The target is a putative recombination, repair and ssDNA binding protein from unclassified Caudoviricetes.

Target sequence: MRIMARTKKRCYRYVSEEKKSKLEQQIEKLIEEWEKDALFPDDVDAEIKRVPILHNKYYARLLRLRRKLFELNQAYEELEFKKHLFYTGRGTPEEYKANPQNYTIPKGELPLWMKADRDLKNLKFQIDCWKEIEKALNEIIDQINGRIFKLRGILEAQKFRMAVN

Starting minibinder sequence: MDYDNSEIKTARDLLKALFFHRDFGRVSEDYANSITARLESGEDTAEIILEAKDAFERGLQRAKDEFERILLGS

The two are predicted to dock like this:
């Protein structure tokens, strides 16, 4: 619950169901799925077989998410370059039609204008949202790995009791 | 990232939305260049806006499907 509460706080822009973004809707489905998967059943033998399935499931999602982050970081670098050109007067005519620039920005102020750029900030927010989901998936996988070690300990204790007899 | 496509009424609005959706991967660079060329040639802006809104919504649906595939494995 704590993992997903932080993710919801950092990734959500809307508080009502009617206004949820597509990404927020998918995050909600992920949270619901993990809440069900996180239940620890009493049947040790069944759980031993289930844990590798859970690990593969969430690890595959982590790998696909890391590819998405790589793509988004590349897109950010490209947008940063386009904005650098724009603020130094080397944008396209269409870019200036969309967002008129009435003055040339001094080189010393360029980092400030880049940092304040709405499109760069929006893309950074999206990247940060995906990074929070990555953190959540890593924590889920850590919990699954911890479950594997606990089950191995239970199995070893069972083998020890059988061997004494 | 969402964008309110219902607010696209002028050529300036279209260009802002077009560059947003291009930069967030909802439409290709080639598509964005074709739209800017049609606007410059004087083609009917209202017709371009209607066509572009549909393209933006299809791009948003593709992004949603990608999020499902990444996060839910579908």
């Amino acid at each position: 619950m704590r993992i997903m509460a932080r993710t919801k706080k950092r990734c959500y822009r809307y508080v009502s169901e009617e206004k949820k973004s597509k990404l927020e809707q998918q995050i909600e489905k992920l949270i619901e799925e993990w809440e069900k998967d996180a239940l620890f059943p009493d049947d040790v033998d069944a759980e031993i077989k289930r844990v590798p399935i859970l690990h593969n499931k969430y690890y595959a999602r982590l790998l696909r998410l890391r590819r998405k982050l790589f793509e988004l970081n590349q897109a950010y670098e490209e947008l940063e370059f386009k904005k650098h050109l724009f603020y130094t007067g080397r944008g396209t005519p269409e870019e200036y039609k969309a967002n008129p620039q009435n003055y040339t920005i001094p080189k010393g102020e360029l980092p400030l204008w880049m940092k304040a750029d709405r499109d760069l900030k929006n893309l950074k927010f999206q990247i940060d949202c995906w990074k929070e989901i990555e953190k959540a998936l890593n924590e889920i996988i850590d919990q699954i790995n911890g479950r594997i070690f606990k089950l191995r300990g239970i199995l070893e204790a069972q083998k020890f009791r059988m061997a004494v007899n | 990232m969402d964008y309110d496509n219902s607010e696209i009424k002028t050529a300036r609005d279209l260009l802002k939305a077009l560059f947003f959706h291009r930069d967030f991967g909802r439409v290709s660079e080639d598509y964005a260049n074709s739209i800017t060329a049609r606007l410059e040639s004087g083609e009917d802006t209202a017709e371009i806006i209607l066509e572009a809104k549909d393209a933006f919504e299809r791009g948003l649906q593709r992004a949603k499907d990608e999020f499902e595939r990444i996060l839910l494995g579908s």

Nothing here has been measured in a lab: all structures and effects on binding are a model's predictions.

## Lys16 to Val

The first mutant changes the binder's Lys16 to Val, and predicted binding suffers badly. In the parent sequence, this helix 1 lysine rests against target Ala98, while the mutant cannot be placed reliably on the target. Valine is shorter and less comfortable in a helix, so it may cost both reach and local stability. Lys16 stays.

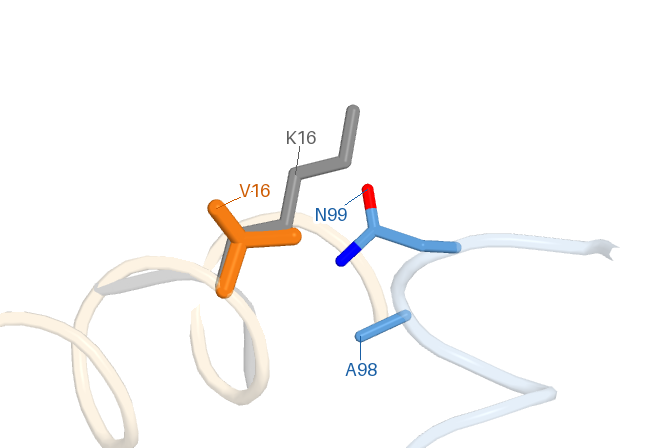
Lys16 to Val, overlaid on the parent's pose, with the old side chain gray, the new one orange, and target Ala98 and Asn99 blue. The close-ups each come from a single predicted structure, whose polar contacts are dashed; only those that persist from model to model count as bonds in the text.

## Arg22 to Lys, Ile70 to Val

Against the parent sequence, Arg22 to Lys with Ile70 to Val likely loses heavily on predicted binding. Binder Arg22 lies near the similarly positive target Lys82, while Ile70, on helix 3, nestles against target Arg64, Leu65, Lys68 and Trp130. Trimming the isoleucine could loosen that packing, although either mutation might be responsible. Both are dropped.

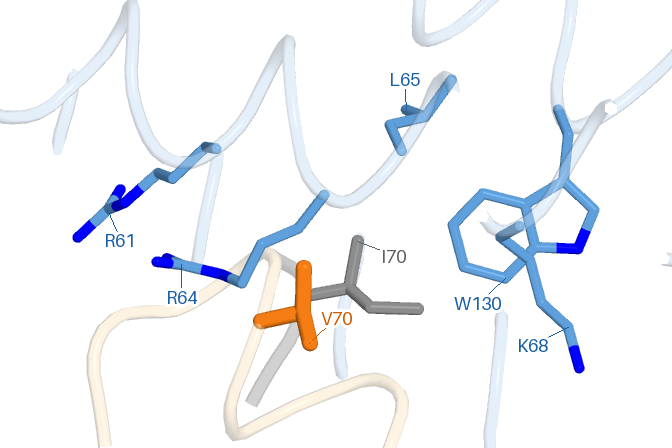
Ile70 to Val, overlaid on the parent's pose, with target Arg64, Leu65, Lys68 and Trp130.

## Phe19 to Lys, Arg69 to Trp

In this model, Phe19 to Lys with Arg69 to Trp appears to leave the binder worse at binding the target. The parent's Phe19 lies against target Glu94, Glu95 and Ala98, and its Arg69 makes a backbone hydrogen bond with target Arg64. Losing the ring's broad surface is a plausible cause, but the mutant's placement is uncertain and the tryptophan may contribute. Neither is kept.

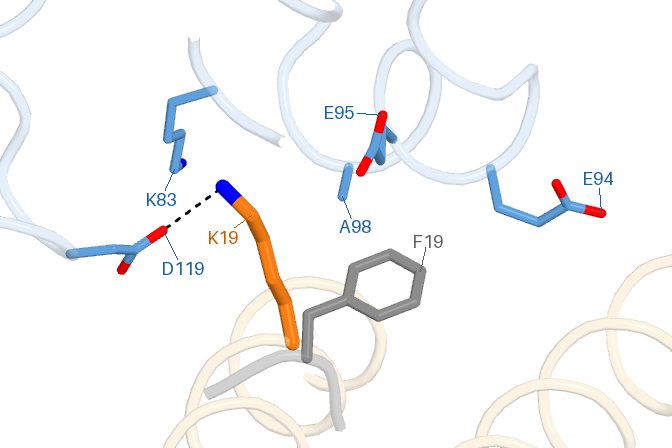
Phe19 to Lys, with target Glu94, Glu95 and Ala98.

## Glu29 to Arg, Glu68 to Gln

This mutant combines Glu29 to Arg with Glu68 to Gln, and the computed result is a large loss of binding. Binder Glu29, on helix 2, only grazes target Lys82, while Glu68 leans on target Gln26. Both mutations make the binder more positive, which may suit this lysine-rich site poorly. Their effects cannot be separated, and both glutamates remain.

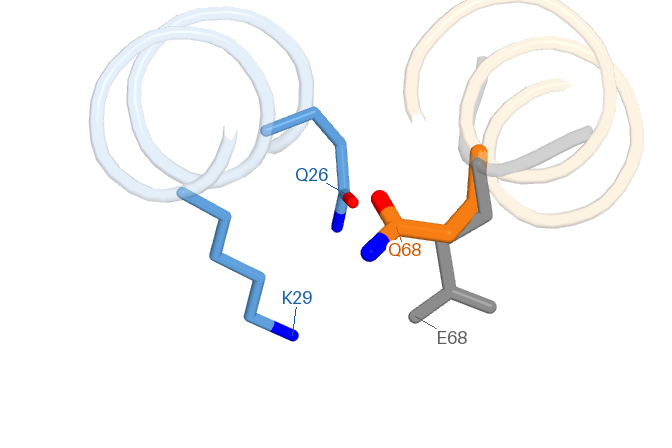
Glu68 to Gln, overlaid on the parent's pose, with target Gln26 and Lys29.

## Met1 to Leu, Phe19 to Asn

Met1 to Leu with Phe19 to Asn is predicted to lose to the parent sequence by a wide margin. Met1, in the binder's opening loop, touches target Asn122. Leucine preserves its hydrophobic character, whereas asparagine puts a small polar group where a ring meets target Glu94, Glu95 and Ala98. That is the more drastic change, but this pair alone cannot assign blame. The parent stands.

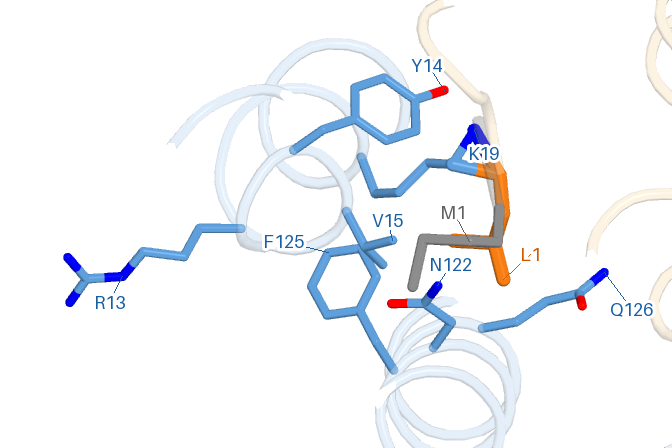
Met1 to Leu, with target Val15, Asn122 and Phe125.

## Lys64 to Met

In the model, Lys64 to Met appears to leave binding about where it was. The binder's lysine lies against target Lys22. Methionine keeps that contact, reaches target Leu23 and adds a backbone hydrogen bond with target Gln26.

Elsewhere, binder Arg12 and Arg69 lose their hydrogen bonds to target Ala98 and Arg64, respectively, and binder Leu71 comes away from target Gln26. Gains and losses may simply cancel. Lys64 is retained.

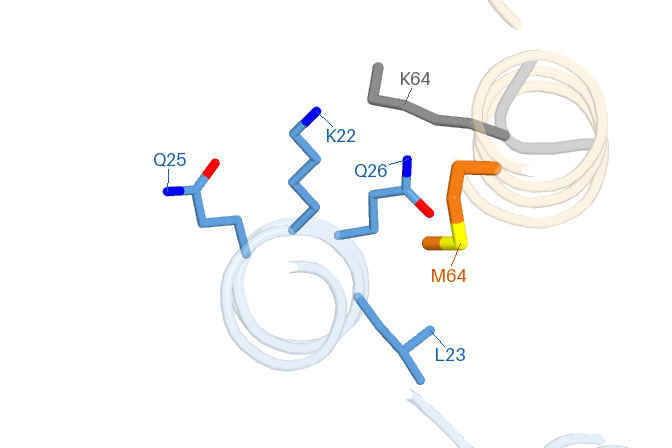
Lys64 to Met, with target Lys22, Leu23 and Gln26.

## Phe19 to Asn

Here the binder carries Phe19 to Asn alone, and predicted binding falls sharply. No dependable bound arrangement emerges, so this mutation is damaging even with Met1 intact. Asparagine probably cannot cover target Ala98 and the carbon stems of Glu94 and Glu95 as the ring does. Phe19 stays.

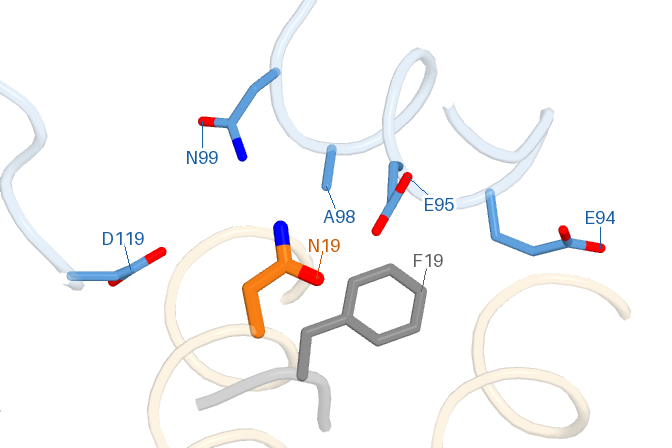
Phe19 to Asn, with target Glu94, Glu95 and Ala98.

## Thr36 to Ile

Against the parent sequence, Thr36 to Ile likely wins on computed binding. Both residues contact target Glu94 from helix 2, and in the mutant, binder Leu15 also settles against that glutamate. A charged side chain still has a nonpolar stem, and the larger, more hydrophobic isoleucine may help the binder fit around it. This mutant becomes the parent sequence.

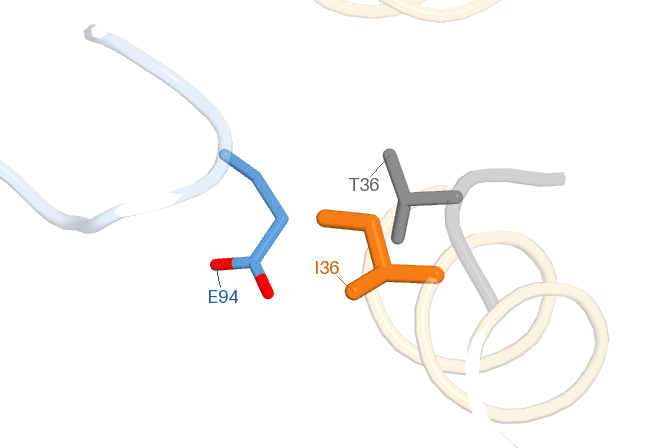
Thr36 to Ile, with target Glu94.

## Arg22 to Pro, Phe67 to His

Arg22 to Pro with Phe67 to His appears to leave the modelled binder far worse at binding. In the current parent, Arg22 touches target Lys82 and forms a salt bridge with target Glu95, while Phe67 sits against target Leu23 and Trp130. Proline cannot make that bridge and may distort helix 1, and histidine brings polarity to a hydrophobic patch. Either could explain the result, and neither carries forward.

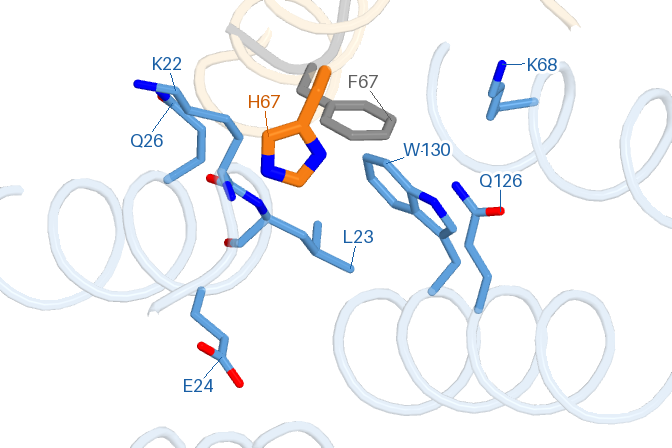
Phe67 to His, overlaid on the parent's pose, with target Leu23, Gln26 and Trp130.

## Asp23 to Asn, Phe24 to Leu

The binder takes Asp23 to Asn and Phe24 to Leu together, and predicted binding improves. Its Asp23 forms a salt bridge with target Lys82 but also sits near the negative target Asp119. Asparagine gives up the bridge, hydrogen-bonds to Asp119 and preserves contact with target Leu79.

Next door, binder Phe24 lies against target Asp119, Asn122 and Leu123, whereas leucine merely brushes target Gln126. Binder Arg12 also gains a hydrogen bond to the backbone of target Lys97. Trading repulsion for a hydrogen bond may outweigh the lost packing, though neither mutation can take individual credit. Both join the parent sequence.

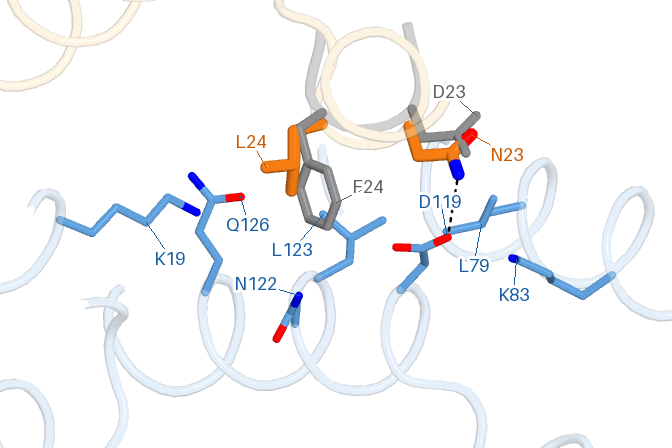
Asp23 to Asn and Phe24 to Leu, with target Leu79, Asp119, Asn122, Leu123 and Gln126.

## Phe20 to Gly

Phe20 to Gly is expected to lose badly to the parent sequence on binding. The binder's ring only skims target Arg118, Asp119 and Asn122, so its contacts do not explain a drop this large. Glycine may weaken helix 1 or remove support within the binder itself. Phe20 is kept.

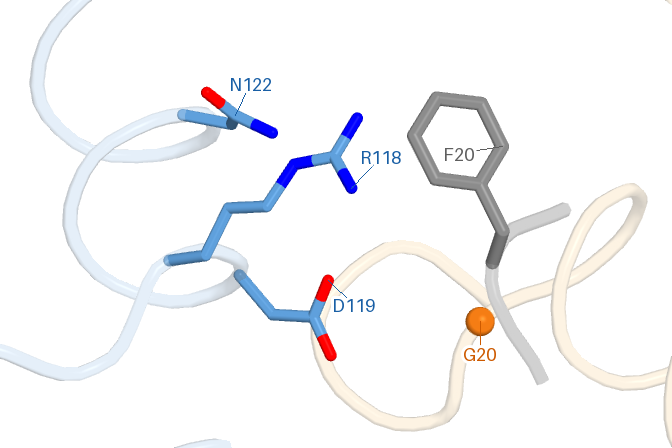
Phe20 to Gly, overlaid on the parent's pose, with target Arg118, Asp119 and Asn122.

## Phe67 to Leu

In this model, Phe67 to Leu appears to make binding much weaker. The parent's ring fits against target Leu23, Gln26 and Trp130, and without it the model finds no convincing placement. Leucine is hydrophobic too, which suggests that this patch needs phenylalanine's size or flat aromatic face. The mutation is discarded.

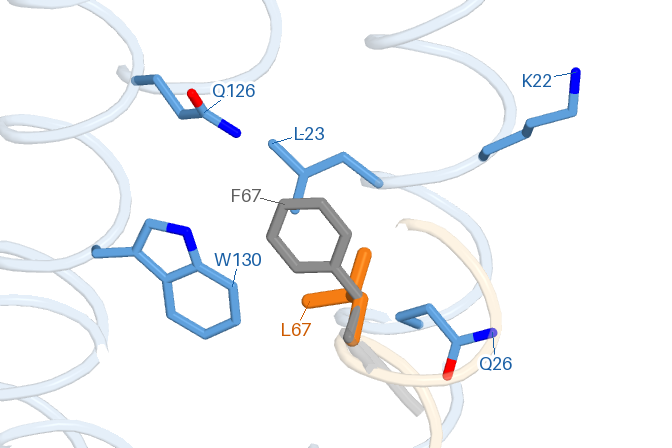
Phe67 to Leu, overlaid on the parent's pose, with target Leu23, Gln26 and Trp130.

## Asn23 to Phe, Glu68 to Asp

This mutant pairs Asn23 to Phe with Glu68 to Asp, and a steep decline in computed binding follows. Phenylalanine cannot reproduce the hydrogen bond from binder Asn23 to target Asp119, and it may crowd target Leu79. Binder Glu68 now has only glancing contact with target Gln26, but aspartate is a poorer helix former and could also contribute. The parent is unchanged.

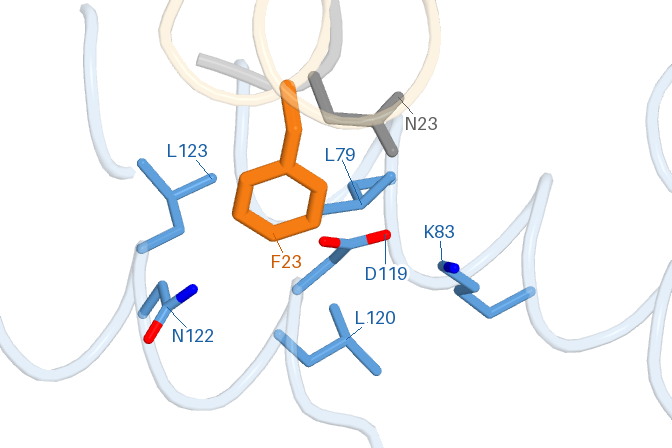
Asn23 to Phe, overlaid on the parent's pose, with target Leu79 and Asp119.

## Phe19 to Ile, Gly73 to Glu

Against the parent sequence, Phe19 to Ile with Gly73 to Glu likely loses by a long way on predicted binding. Branched isoleucine may fit target Glu94, Glu95 and Ala98 less well than a flat ring. Gly73, in the binder's tail, lightly touches target Arg61 and Arg64, where glutamate offers a complementary charge but less backbone freedom. The cause remains unresolved, and both mutations are left behind.

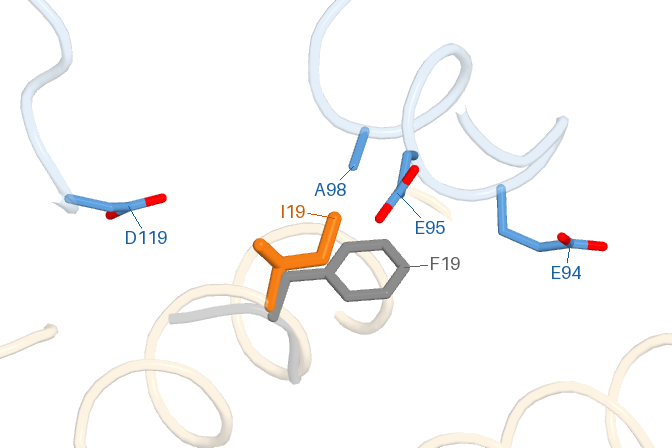
Phe19 to Ile, overlaid on the parent's pose, with target Glu94, Glu95 and Ala98.

## Ile70 to Ala

As modelled, Ile70 to Ala appears to leave the binder far less able to bind. Alanine's methyl group probably cannot fill the space that isoleucine occupies among target Arg64, Leu65, Lys68 and Trp130. The earlier mutant containing valine here is consistent with the same need for bulk. Ile70 stays.

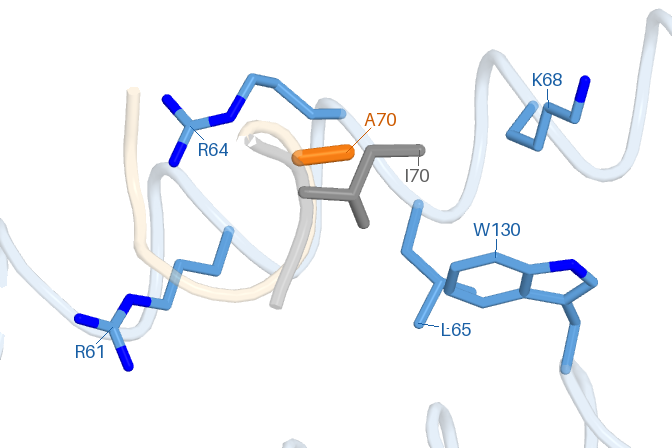
Ile70 to Ala, overlaid on the parent's pose, with target Arg64, Leu65, Lys68 and Trp130.

## Asp2 to Tyr

Changing the binder's Asp2 to Tyr brings a predicted gain in binding. The aspartate, in the opening loop, makes a backbone hydrogen bond with target Glu18, while tyrosine instead rests on target Val15. The ring may give the loop a hydrophobic foothold while removing a negative charge near that glutamate. The mutation is kept.

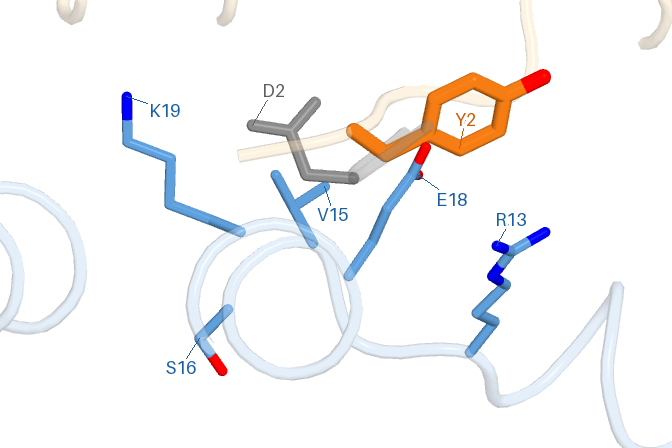
Asp2 to Tyr, with target Val15 and Glu18.

## What this target wants

The best design in the series combines Asp2 to Tyr, Asp23 to Asn, Phe24 to Leu and Thr36 to Ile. It is predicted to bind far better than the start, with a confidently modelled interface.

Final sequence: MYYDNSEIKTARDLLKALFFHRNLGRVSEDYANSIIARLESGEDTAEIILEAKDAFERGLQRAKDEFERILLGS

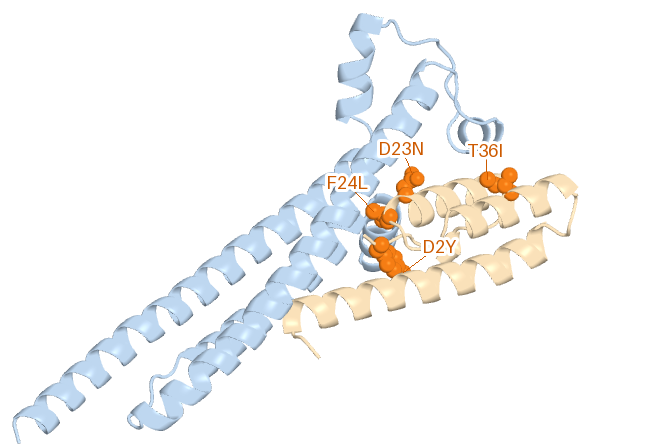
The final complex, with the target pale blue, the binder pale orange and side chains that differ from the start as orange spheres.

The predictions favor substantial hydrophobic side chains on binder helix 3: an aromatic Phe67 against target Leu23 and Trp130, and Ile70 against target Leu65 and Trp130. Binder Leu71 and Leu72 extend this surface and make backbone hydrogen bonds with target Arg61, though neither is varied here.

Around target Glu94 to Ala98, the model prefers the binder's flat Phe19, long Lys16 and nonpolar Ile36. Near target Asp119, it favors a neutral hydrogen-bonding Asn23, at least when paired with Leu24. In the opening loop, it favors Tyr2 against target Val15.

The changes to avoid, by these predictions, are shrinking binder positions 19, 67 or 70, putting valine at 16 or glycine at 20, and swapping Glu29 and Glu68 together for arginine and glutamine. Even a residue with little target contact, such as Phe20, may be needed to hold the interface in shape.